# Nanobody mutations against a probable methyltransferase from Bacillaceae

Target, a probable Bacillaceae methyltransferase (possibly a single domain): MDFLKKTREFIDRHYEMPKGIIGTYIGEKMVRQHKTETNWTLELMDVQKGDRILELGCGAGYAIKLILEKDLTQEIVGLDISPTIIVSAQFRNKKAIREKRAKLVQANLNKLPFDHEYFNTVFSIQTIYFWTDIDTTLSEIFRVLKPDGVVILTFSDGKEDETWEGIRGITENQVIPYMKNAGFTDVALIKGPDSRGYHTVAVRGTKQ

Starting nanobody, numbered sequentially like the target: EVQLVESGGGLVQAGGSLRLSCVASGITISDDYLAWYRQPPGNERDWVATIEDDDTEYADSVKGRFTVSRDNAKNTLYLQMNSLEPEDTATYYCWDVDADIWGQGTLVTVSS

Predicted starting complex, target first:
């Protein structure tokens, strides 16, 4: 309960949205599974043998589990700010962690604890709403990506017949331009399948 | 309203048994990664058991005495606790880890 209230207040303050609109949406979405958008995001990633992959805001480690089941990656790393979630994700993936095929880290998105040019892909599902400094985080993602590496940011921008113009505005006026300024190319907004009535989209960019 | 509600706690003598239930409403838990945690008085929450599909895992301190299960038709998670010891005294919480939703907790007191 305190986590959802604190998260709502943070989002309302940082995105300059009408009070409560995004926070109410995020609270509802946070209590629901994201299996549809997760599977779609994994399809967009097209995981290859030997890939090193970073998930930002890994939650319970569901996407990590699915990627590990493909048995293709060299390493998958999950980041989340919640220590309780990280512990649960570690239990869920304990064999892969013992085998050093997975690693779970509690860290701030503004300074990723990884070397330059380490990952083939960085992705995030339903977390962009919580980013405190979008520009800095995108610069860190660019830094840790290898040449030809890809970033995929999956989120919701509407429900049923409605597009959320505030989220679309942030996407078009902040996220996409900041990705280009960080150095990403081929930046595109991609429409995905509906998930429980919500419109799923992803922003994808490439590091050359 | 989405919630998880635990029940079945109470006072029991050492060696006894209890069955805890966690009923979900507003959300379907049948395919989720589910857990039981417990919080002994004055301590942090400790992991007890997890279930995902048919795979179960247990903390060493409860292995062989506790059994986690679920009934998908009733949208309910269970914890069967046998051979209870005073050290099992705690508030027991169910957690839908995928949805990140906790129940309110149910108190289990095991007397000597």
């Amino acid at each position: 309960m305190d986590f959802l209230k604190k998260t709502r207040e943070f989002i309302d303050r940082h995105y300059e949205m009408p009070k409560g609109i995004i926070g109410t949406y995020i609270g509802e979405k946070m209590v629901r599974q994201h299996k549809t958008e997760t599977n779609w995001t994994l399809e967009l990633m097209d995981v290859q043998k030997g890939d090193r992959i970073l998930e930002l805001g890994c939650g319970a480690g569901y996407a990590i589990k699915l990627i590990l089941e493909k048995d293709l990656t060299q390493e998958i790393v999950g980041l989340d700010i919640s220590p309780t979630i990280i512990v649960s994700a570690q239990f869920r993936n304990k064999k892969a962690i013992r085998e050093k095929r997975a690693k779970l880290v509690q860290a701030n998105l503004n300074k990723l604890p990884f070397d330059h040019e380490y990952f083939n892909t960085v992705f995030s599902i339903q977390t962009i709403y919580f980013w405190t400094d979008i520009d800095t985080t995108l610069s860190e993602i660019f830094r840790v990506l290898k040449p030809d590496g890809v970033v995929i940011l999956t989120f919701s921008d509407g429900k049923e017949d409605e597009t959320w113009e505030g989220i679309r505005g942030i996407t078009e006026n902040q996220v996409i331009p900041y990705m280009k300024n960080a150095g990403f190319t081929d930046v595109a907004l991609i429409k995905g399948p509906d998930s429980r009535g919500y419109h799923t989209v992803a922003v994808r960019g490439t590091k050359q | 309203e989405v919630q998880l509600v635990e029940s079945g706690g109470g006072l029991v003598q050492a060696g006894g048994s209890l069955r805890l239930s966690c009923v979900a409403s507003g959300i379907t838990i049948s395919d989720d990664y589910l857990a039981w945690y417990r919080q002994p008085p004055g301590n942090e929450r400790d992991w007890v058991a997890t279930i995902e599909d048919d795979d179960t895992e247990y903390a060493d301190s409860v292995k062989g005495r506790f059994t986690v299960s679920r009934d998908n038709a009733k949208n309910t998670l269970y914890l069967q606790m046998n051979s209870l010891e005073p050290e099992d005294t705690a508030t027991y919480y169910c957690w839908d880890v995928d949805a990140d939703i906790w129940g309110q907790g149910t108190l289990v007191t095991v007397s000597s």

All structures, and all gains or losses in binding described here, were computed rather than measured.

## Step 1: Gly26→Ser + Asp98→Asn

The Gly26→Ser + Asp98→Asn variant was predicted to bind worse than its parent, the starting nanobody, and was discarded. Gly26 in CDR1 had only grazed target Arg32, whereas Asp98 in CDR3 had hydrogen-bonded to target Gln33 and formed a salt bridge with Arg92. The variant could not be placed reliably. Asparagine lacks aspartate's charge, so loss of the salt bridge was a plausible cause.

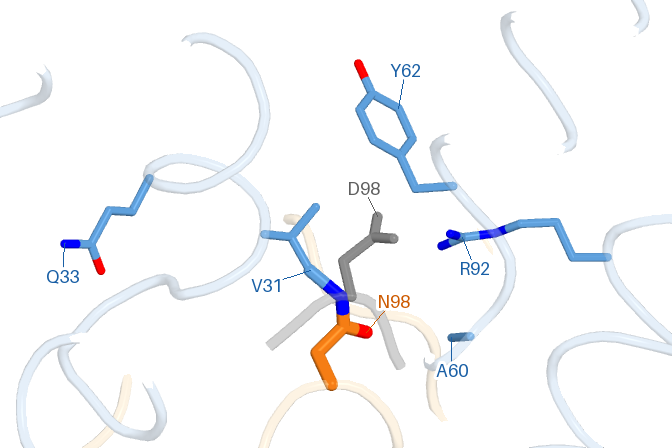
Asp98→Asn near target Gln33 and Arg92, with the old side chain gray, the new one orange and target residues blue. These views use one predicted model apiece and draw its polar contacts as dashes; the discussion ignores those that don't recur across predictions.

## Step 2: Ala99→Trp + Asp100→Val

When Ala99→Trp + Asp100→Val was applied, modelled binding weakened, and the parent was kept. In CDR3, Ala99 had lightly touched target Met30 and Val31, and Asp100 had rested against target Ile85. No dependable pose emerged. Valine might have suited an isoleucine neighbour, but tryptophan may have been too large for position 99.

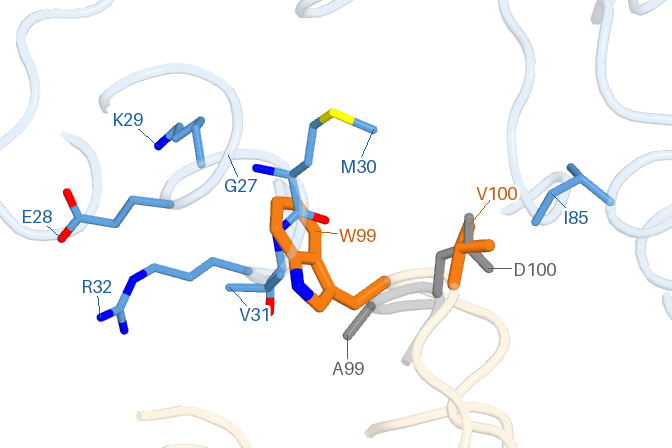
Ala99→Trp + Asp100→Val laid onto the parent's pose, with target Met30, Val31 and Ile85.

## Step 3: Thr50→Arg + Trp95→Val + Asp100→Ala

Following Thr50→Arg + Trp95→Val + Asp100→Ala, predicted binding improved, and this variant became the parent. Thr50 in CDR2 had made no consistent contact, but the longer Arg50 lay against target Phe91 and hydrogen-bonded to its backbone. In CDR3, Trp95 had covered target Thr84, Ile85 and Ser88, and Asp100 had met Ile85; neither replacement made lasting contact. The nanobody shifted, and its Asp53 gained a salt bridge with target Lys65. The smaller side chains may have allowed this reseating, although the three contributions could not be separated.

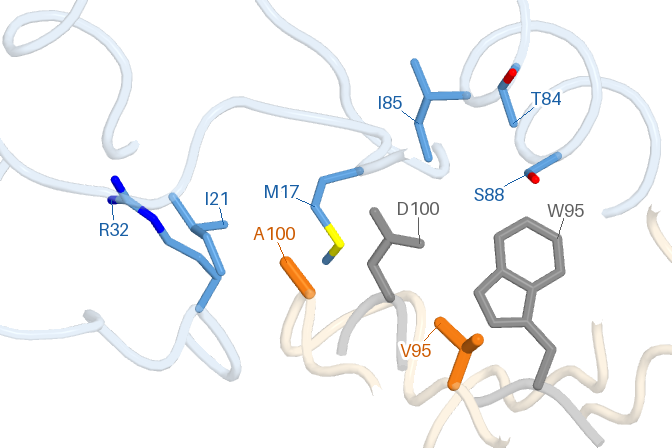
Trp95→Val and Asp100→Ala with target Thr84, Ile85 and Ser88.

## Step 4: Tyr33→Glu + Ala99→Tyr

Tyr33→Glu + Ala99→Tyr was assessed as probably a much worse binder and was dropped. Tyr33 in CDR1 had packed against target Ala60, Ser88 and Arg92 and hydrogen-bonded to the Ser88 backbone, while Ala99 had contacted target Val31. The variant's position was uncertain. Glutamate removed a broad packing surface, and an aromatic ring at position 99 may again have caused crowding.

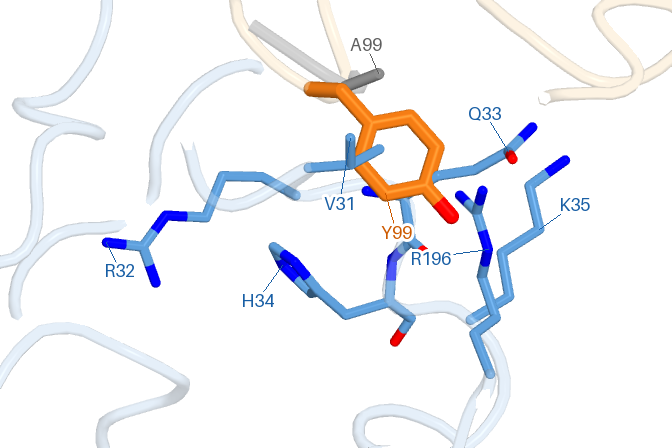
Ala99→Tyr laid onto the parent's pose, near target Val31, Arg32 and Gln33.

## Step 5: Glu57→Ile + Val97→Lys

Relative to the parent, Glu57→Ile + Val97→Lys greatly weakened the predicted association and was not retained. Glu57 in CDR2 had formed a salt bridge with target Lys94, and Val97 in CDR3 had brushed target Ala60 and Ile85. No reliable complex was obtained. Removing an acid and adding a base probably both disfavoured a surface rich in lysine and arginine.

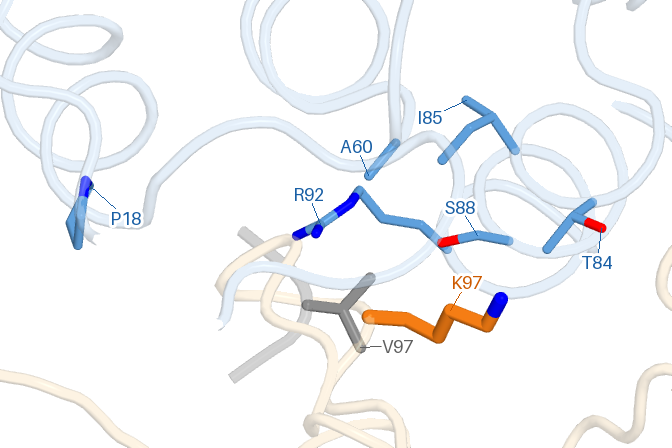
Val97→Lys with target Ala60, Ile85 and Arg92.

## Step 6: Ile27→Thr + Tyr33→Trp + Ile101→Leu

The Ile27→Thr + Tyr33→Trp + Ile101→Leu variant was expected to bind far worse, so the parent stood. Ile101 in CDR3 had packed against target Val31, which Ile27 in CDR1 only skimmed. The variant had no well-defined pose. Tryptophan may have fitted poorly where Tyr33 had met target Ala60, Ser88 and Arg92, or the other mutations may have loosened the nonpolar contact with Val31.

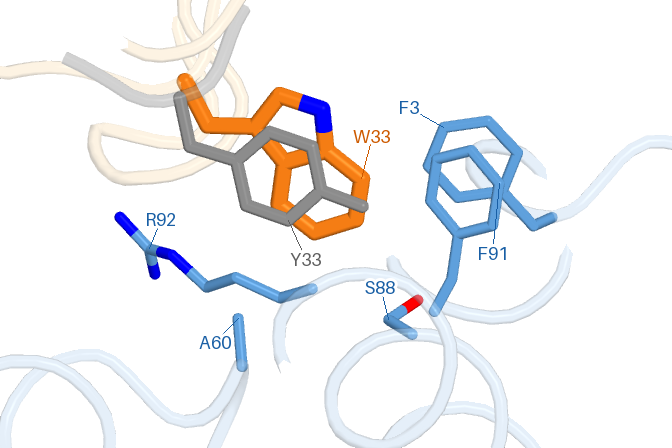
Tyr33→Trp with target Ala60, Ser88, Phe91 and Arg92.

## Step 7: Ile27→Trp + Tyr33→Leu

With Ile27→Trp + Tyr33→Leu applied, computed binding strengthened, giving a new parent. Trp27 turned a marginal contact with target Val31 into steady packing. Leu33 gave up tyrosine's hydrogen bond and its contact with target Ala60, but kept Ser88 and Arg92 and added Phe91. As the pose shifted, nanobody Asp31 gained a salt bridge with target Lys35, while framework Trp47 left target Phe91 and Glu57 lost its bridge to target Lys94. Better nonpolar packing may have outweighed these losses.

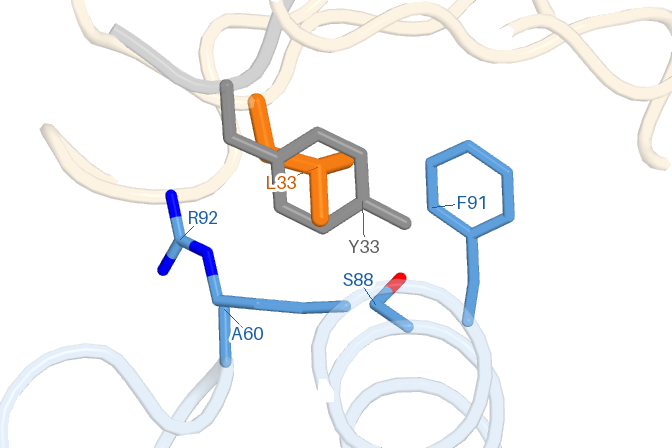
Tyr33→Leu with target Ala60, Ser88, Phe91 and Arg92.

## Step 8: Asp32→Gln + Ile51→Trp

After Asp32→Gln + Ile51→Trp, predicted binding fell far below that of the parent, which was retained. Asp32 in CDR1 had hydrogen-bonded to target Gln33 and formed a salt bridge with Lys35. In the shifted pose, Gln32 merely packed against target Gln33. Trp51 in CDR2 made no stable contact, whereas isoleucine had grazed target Phe91. Loss of both polar bonds at position 32 offered the simplest explanation.

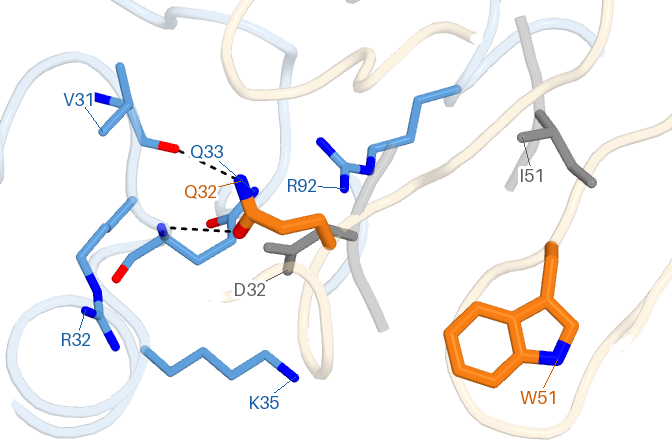
Asp32→Gln + Ile51→Trp with target Gln33, Lys35 and Arg92.

## Step 9: Asp32→Glu + Leu33→His + Asp55→Ser

Asp32→Glu + Leu33→His + Asp55→Ser was rated a probable large loss in binding and was set aside. No trustworthy pose was found. Glutamate kept the charge of Asp32, but its extra length may have misaligned it with target Gln33 and Lys35. Alternatively, the more polar His33 or the smaller Ser55 in CDR2 may have disturbed target Phe91, which both parent residues had contacted.

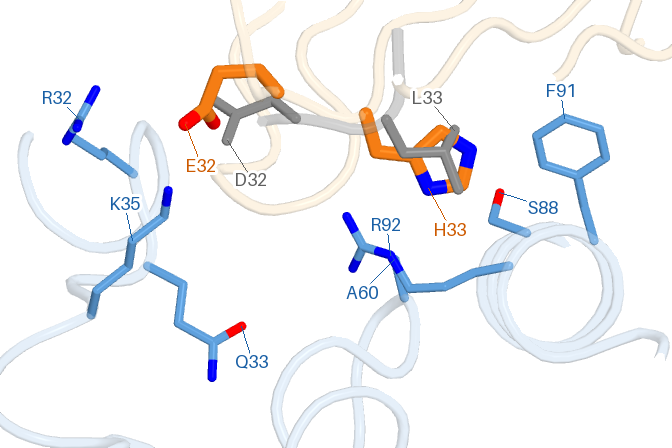
Asp32→Glu and Leu33→His with target Gln33, Lys35, Ser88 and Phe91.

## Step 10: Asp32→Leu + Arg50→Thr + Val95→Trp

Compared with the parent, Asp32→Leu + Arg50→Thr + Val95→Trp sharply weakened the modelled association and was discarded. The variant could not be positioned with confidence. Leucine could not reproduce the polar bonds from Asp32 to target Gln33 and Lys35. The other mutations restored starting residues, removing the arginine that lay against target Phe91 and adding bulk where Val95 had made no regular contact.

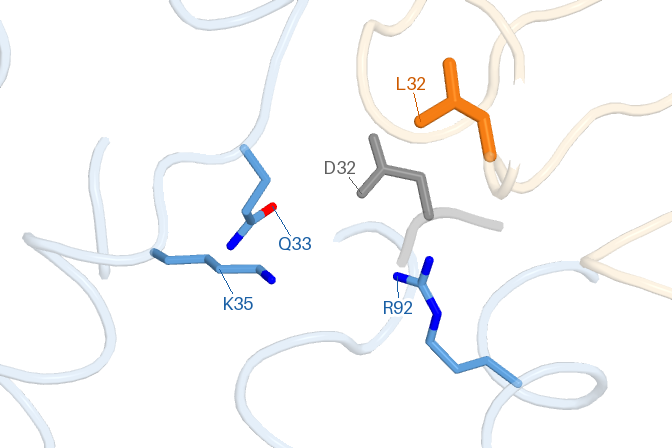
Asp32→Leu with target Gln33, Lys35 and Arg92.

## Step 11: Asp31→Ser + Ala35→Glu

The Asp31→Ser + Ala35→Glu variant was predicted to bind better and replaced the parent. Both mutations lay in CDR1. Ser31 exchanged the salt bridge with target Lys35 for a hydrogen bond, and Glu35 hydrogen-bonded to target Ser88, where alanine had made no steady contact. The charge at position 31 may have been dispensable because neighbouring Asp32 already paired with that lysine.

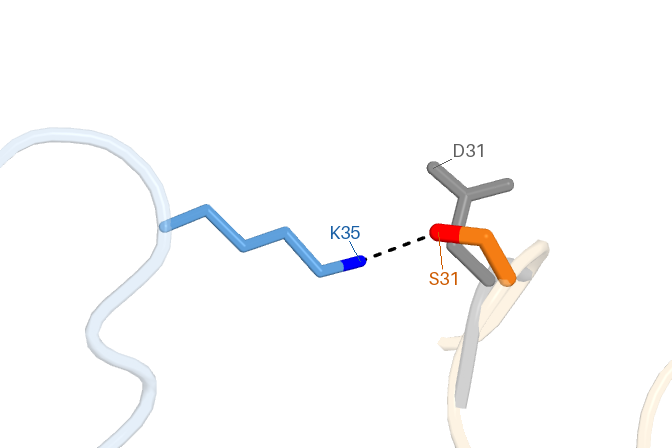
Asp31→Ser with target Lys35.

## Step 12: Glu35→Ala + Val95→Trp

When Glu35→Ala + Val95→Trp was introduced, expected binding weakened, and the parent was kept. Ala35 lost the hydrogen bond to target Ser88, and Trp95, replacing a valine without stable contacts, only brushed that serine. The nanobody moved, so that its Leu33 gained packing with target Arg92 but its Ile101 left target Val31. This supported a role for Glu35, although the tryptophan could also have been responsible.

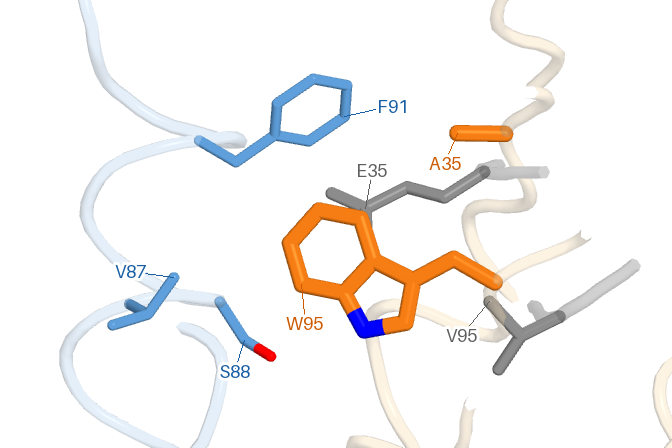
Glu35→Ala + Val95→Trp with target Val87, Ser88 and Phe91.

## Step 13: Ser31→Leu + Val95→Trp

Following Ser31→Leu + Val95→Trp, computed binding dropped steeply, and the variant was rejected. No credible pose was obtained. Leucine lacked the hydroxyl with which Ser31 could hydrogen-bond to target Lys35. Trp95 had now appeared in three unfavourable variants, suggesting that it no longer suited the shifted interface, though it was never tested alone.

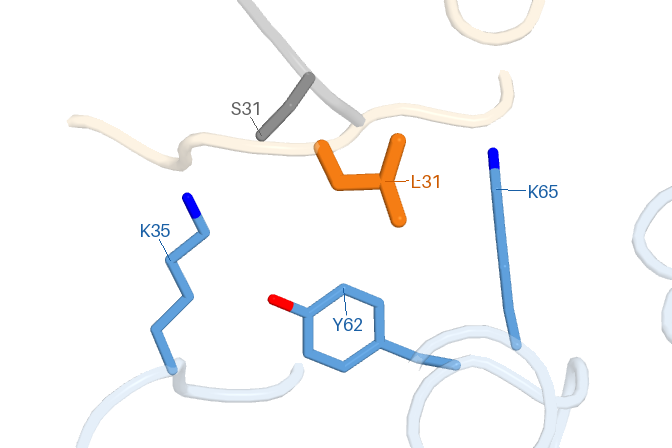
Ser31→Leu with target Lys35, Tyr62 and Lys65.

## Step 14: Thr28→Asn + Ile51→Glu

Thr28→Asn + Ile51→Glu was scored as probably a better binder and became the parent. In CDR1, Thr28 had hardly touched target Gln33, whereas Asn28 hydrogen-bonded to it through the backbone. Position 51 made no consistent contact before or after. Elsewhere, nanobody Asp53 regained its salt bridge with target Lys65, Val95 packed against target Tyr15, and Val97 formed a backbone hydrogen bond with target His14. The benefit appeared largely indirect, and the contacts did not reveal which mutation produced it.

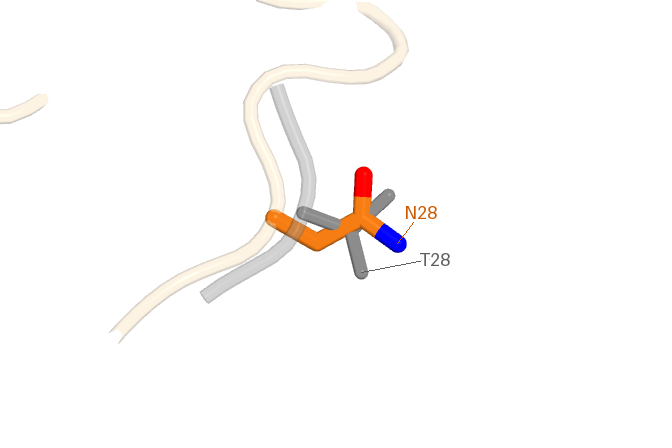
Thr28→Asn, with no target residue close enough to be drawn.

## Step 15: Thr56→Tyr + Glu57→Phe + Ala100→Gln

Relative to the parent, Thr56→Tyr + Glu57→Phe + Ala100→Gln greatly reduced predicted binding and was not adopted. In CDR2, Thr56 had skimmed target Phe91 and Glu57 had packed against it, while Ala100 now sat against target Tyr15 and Arg32. The variant's pose was unresolved. All three side chains grew and may have crowded these contacts.

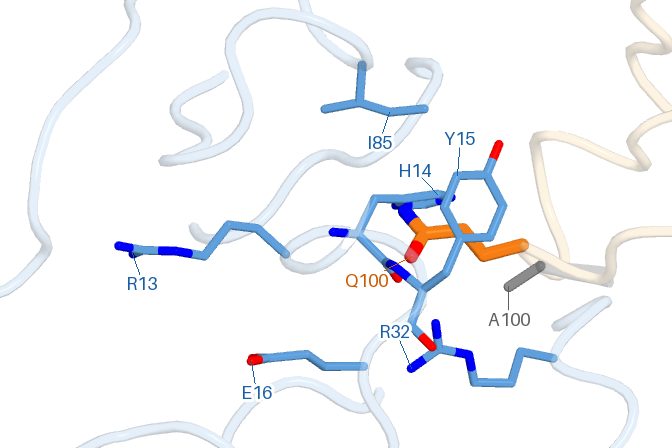
Ala100→Gln laid onto the parent's pose, near target Tyr15, Arg32 and Ile85.

## Step 16: Ser31→Trp + Asp32→His

The Ser31→Trp + Asp32→His variant was predicted to bind far worse, leaving the parent in place. Ser31 had by then only grazed target Lys35 and Arg92, but Asp32 had still bonded to target Gln33 and Lys35. The variant adopted a different pose, in which Trp31 made a backbone hydrogen bond with target Arg32 and His32 scarcely touched that arginine. These contacts apparently did not replace the aspartate's anchoring role.

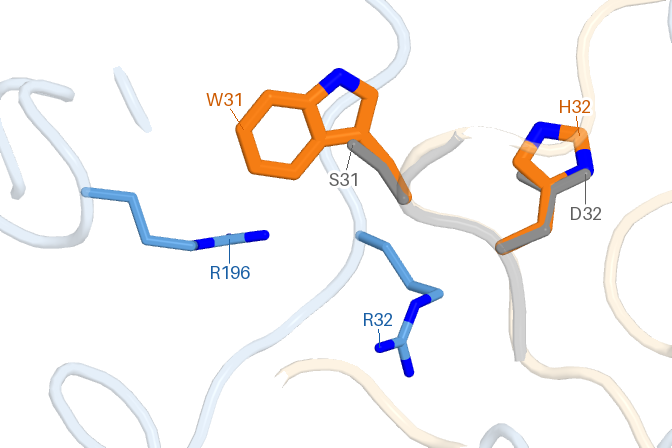
Ser31→Trp + Asp32→His with target Arg32 and Arg196, the parent laid onto the new pose.

## Final design and target preferences

The best design came from step 14 and carried the mutations of steps 3, 7, 11 and 14. It was predicted to bind far better than the starting nanobody, with a confidently modelled interface.

Final sequence: EVQLVESGGGLVQAGGSLRLSCVASGWNISSDLLEWYRQPPGNERDWVAREEDDDTEYADSVKGRFTVSRDNAKNTLYLQMNSLEPEDTATYYCVDVDAAIWGQGTLVTVSS

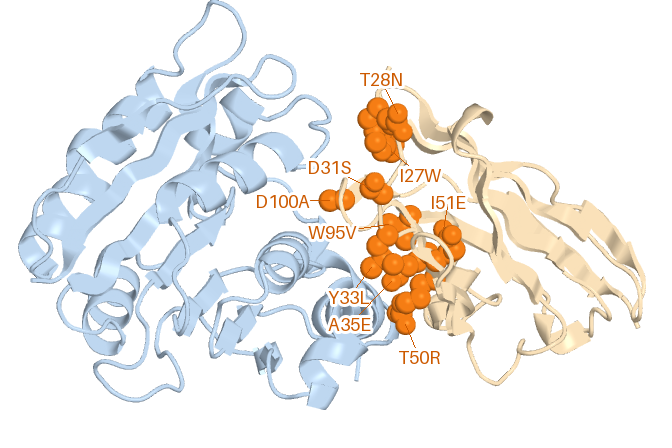
The final complex, with the target pale blue, the nanobody pale orange and side chains that differ from the start as orange spheres.

The predictions favoured acidic side chains facing the target's basic residues. Nanobody Asp32 paired with target Lys35 and also bonded to Gln33, and every variant replacing it fared far worse, even with glutamate. Nanobody Glu52, Asp53, Asp55 and Asp98 together engaged target Lys65, Arg92 and Lys94.

Packing centred on three target sites. Val31 received the nonpolar nanobody residues Val2, Trp27 and Ile101. Phe91 was surrounded by nanobody Leu33, Arg50, Asp55 and Glu57, with Glu35 hydrogen-bonding to nearby target Ser88. Tyr15 met the compact nanobody residues Val95 and Ala100, along with framework Trp102.

The predictions disfavoured aromatic residues at nanobody position 99, restoring Trp95, enlarging Ala100, bulky residues at 31, lysine at 97, and glutamate, histidine or tryptophan at 33. Because every step combined mutations, these preferences remained inferences about individual positions.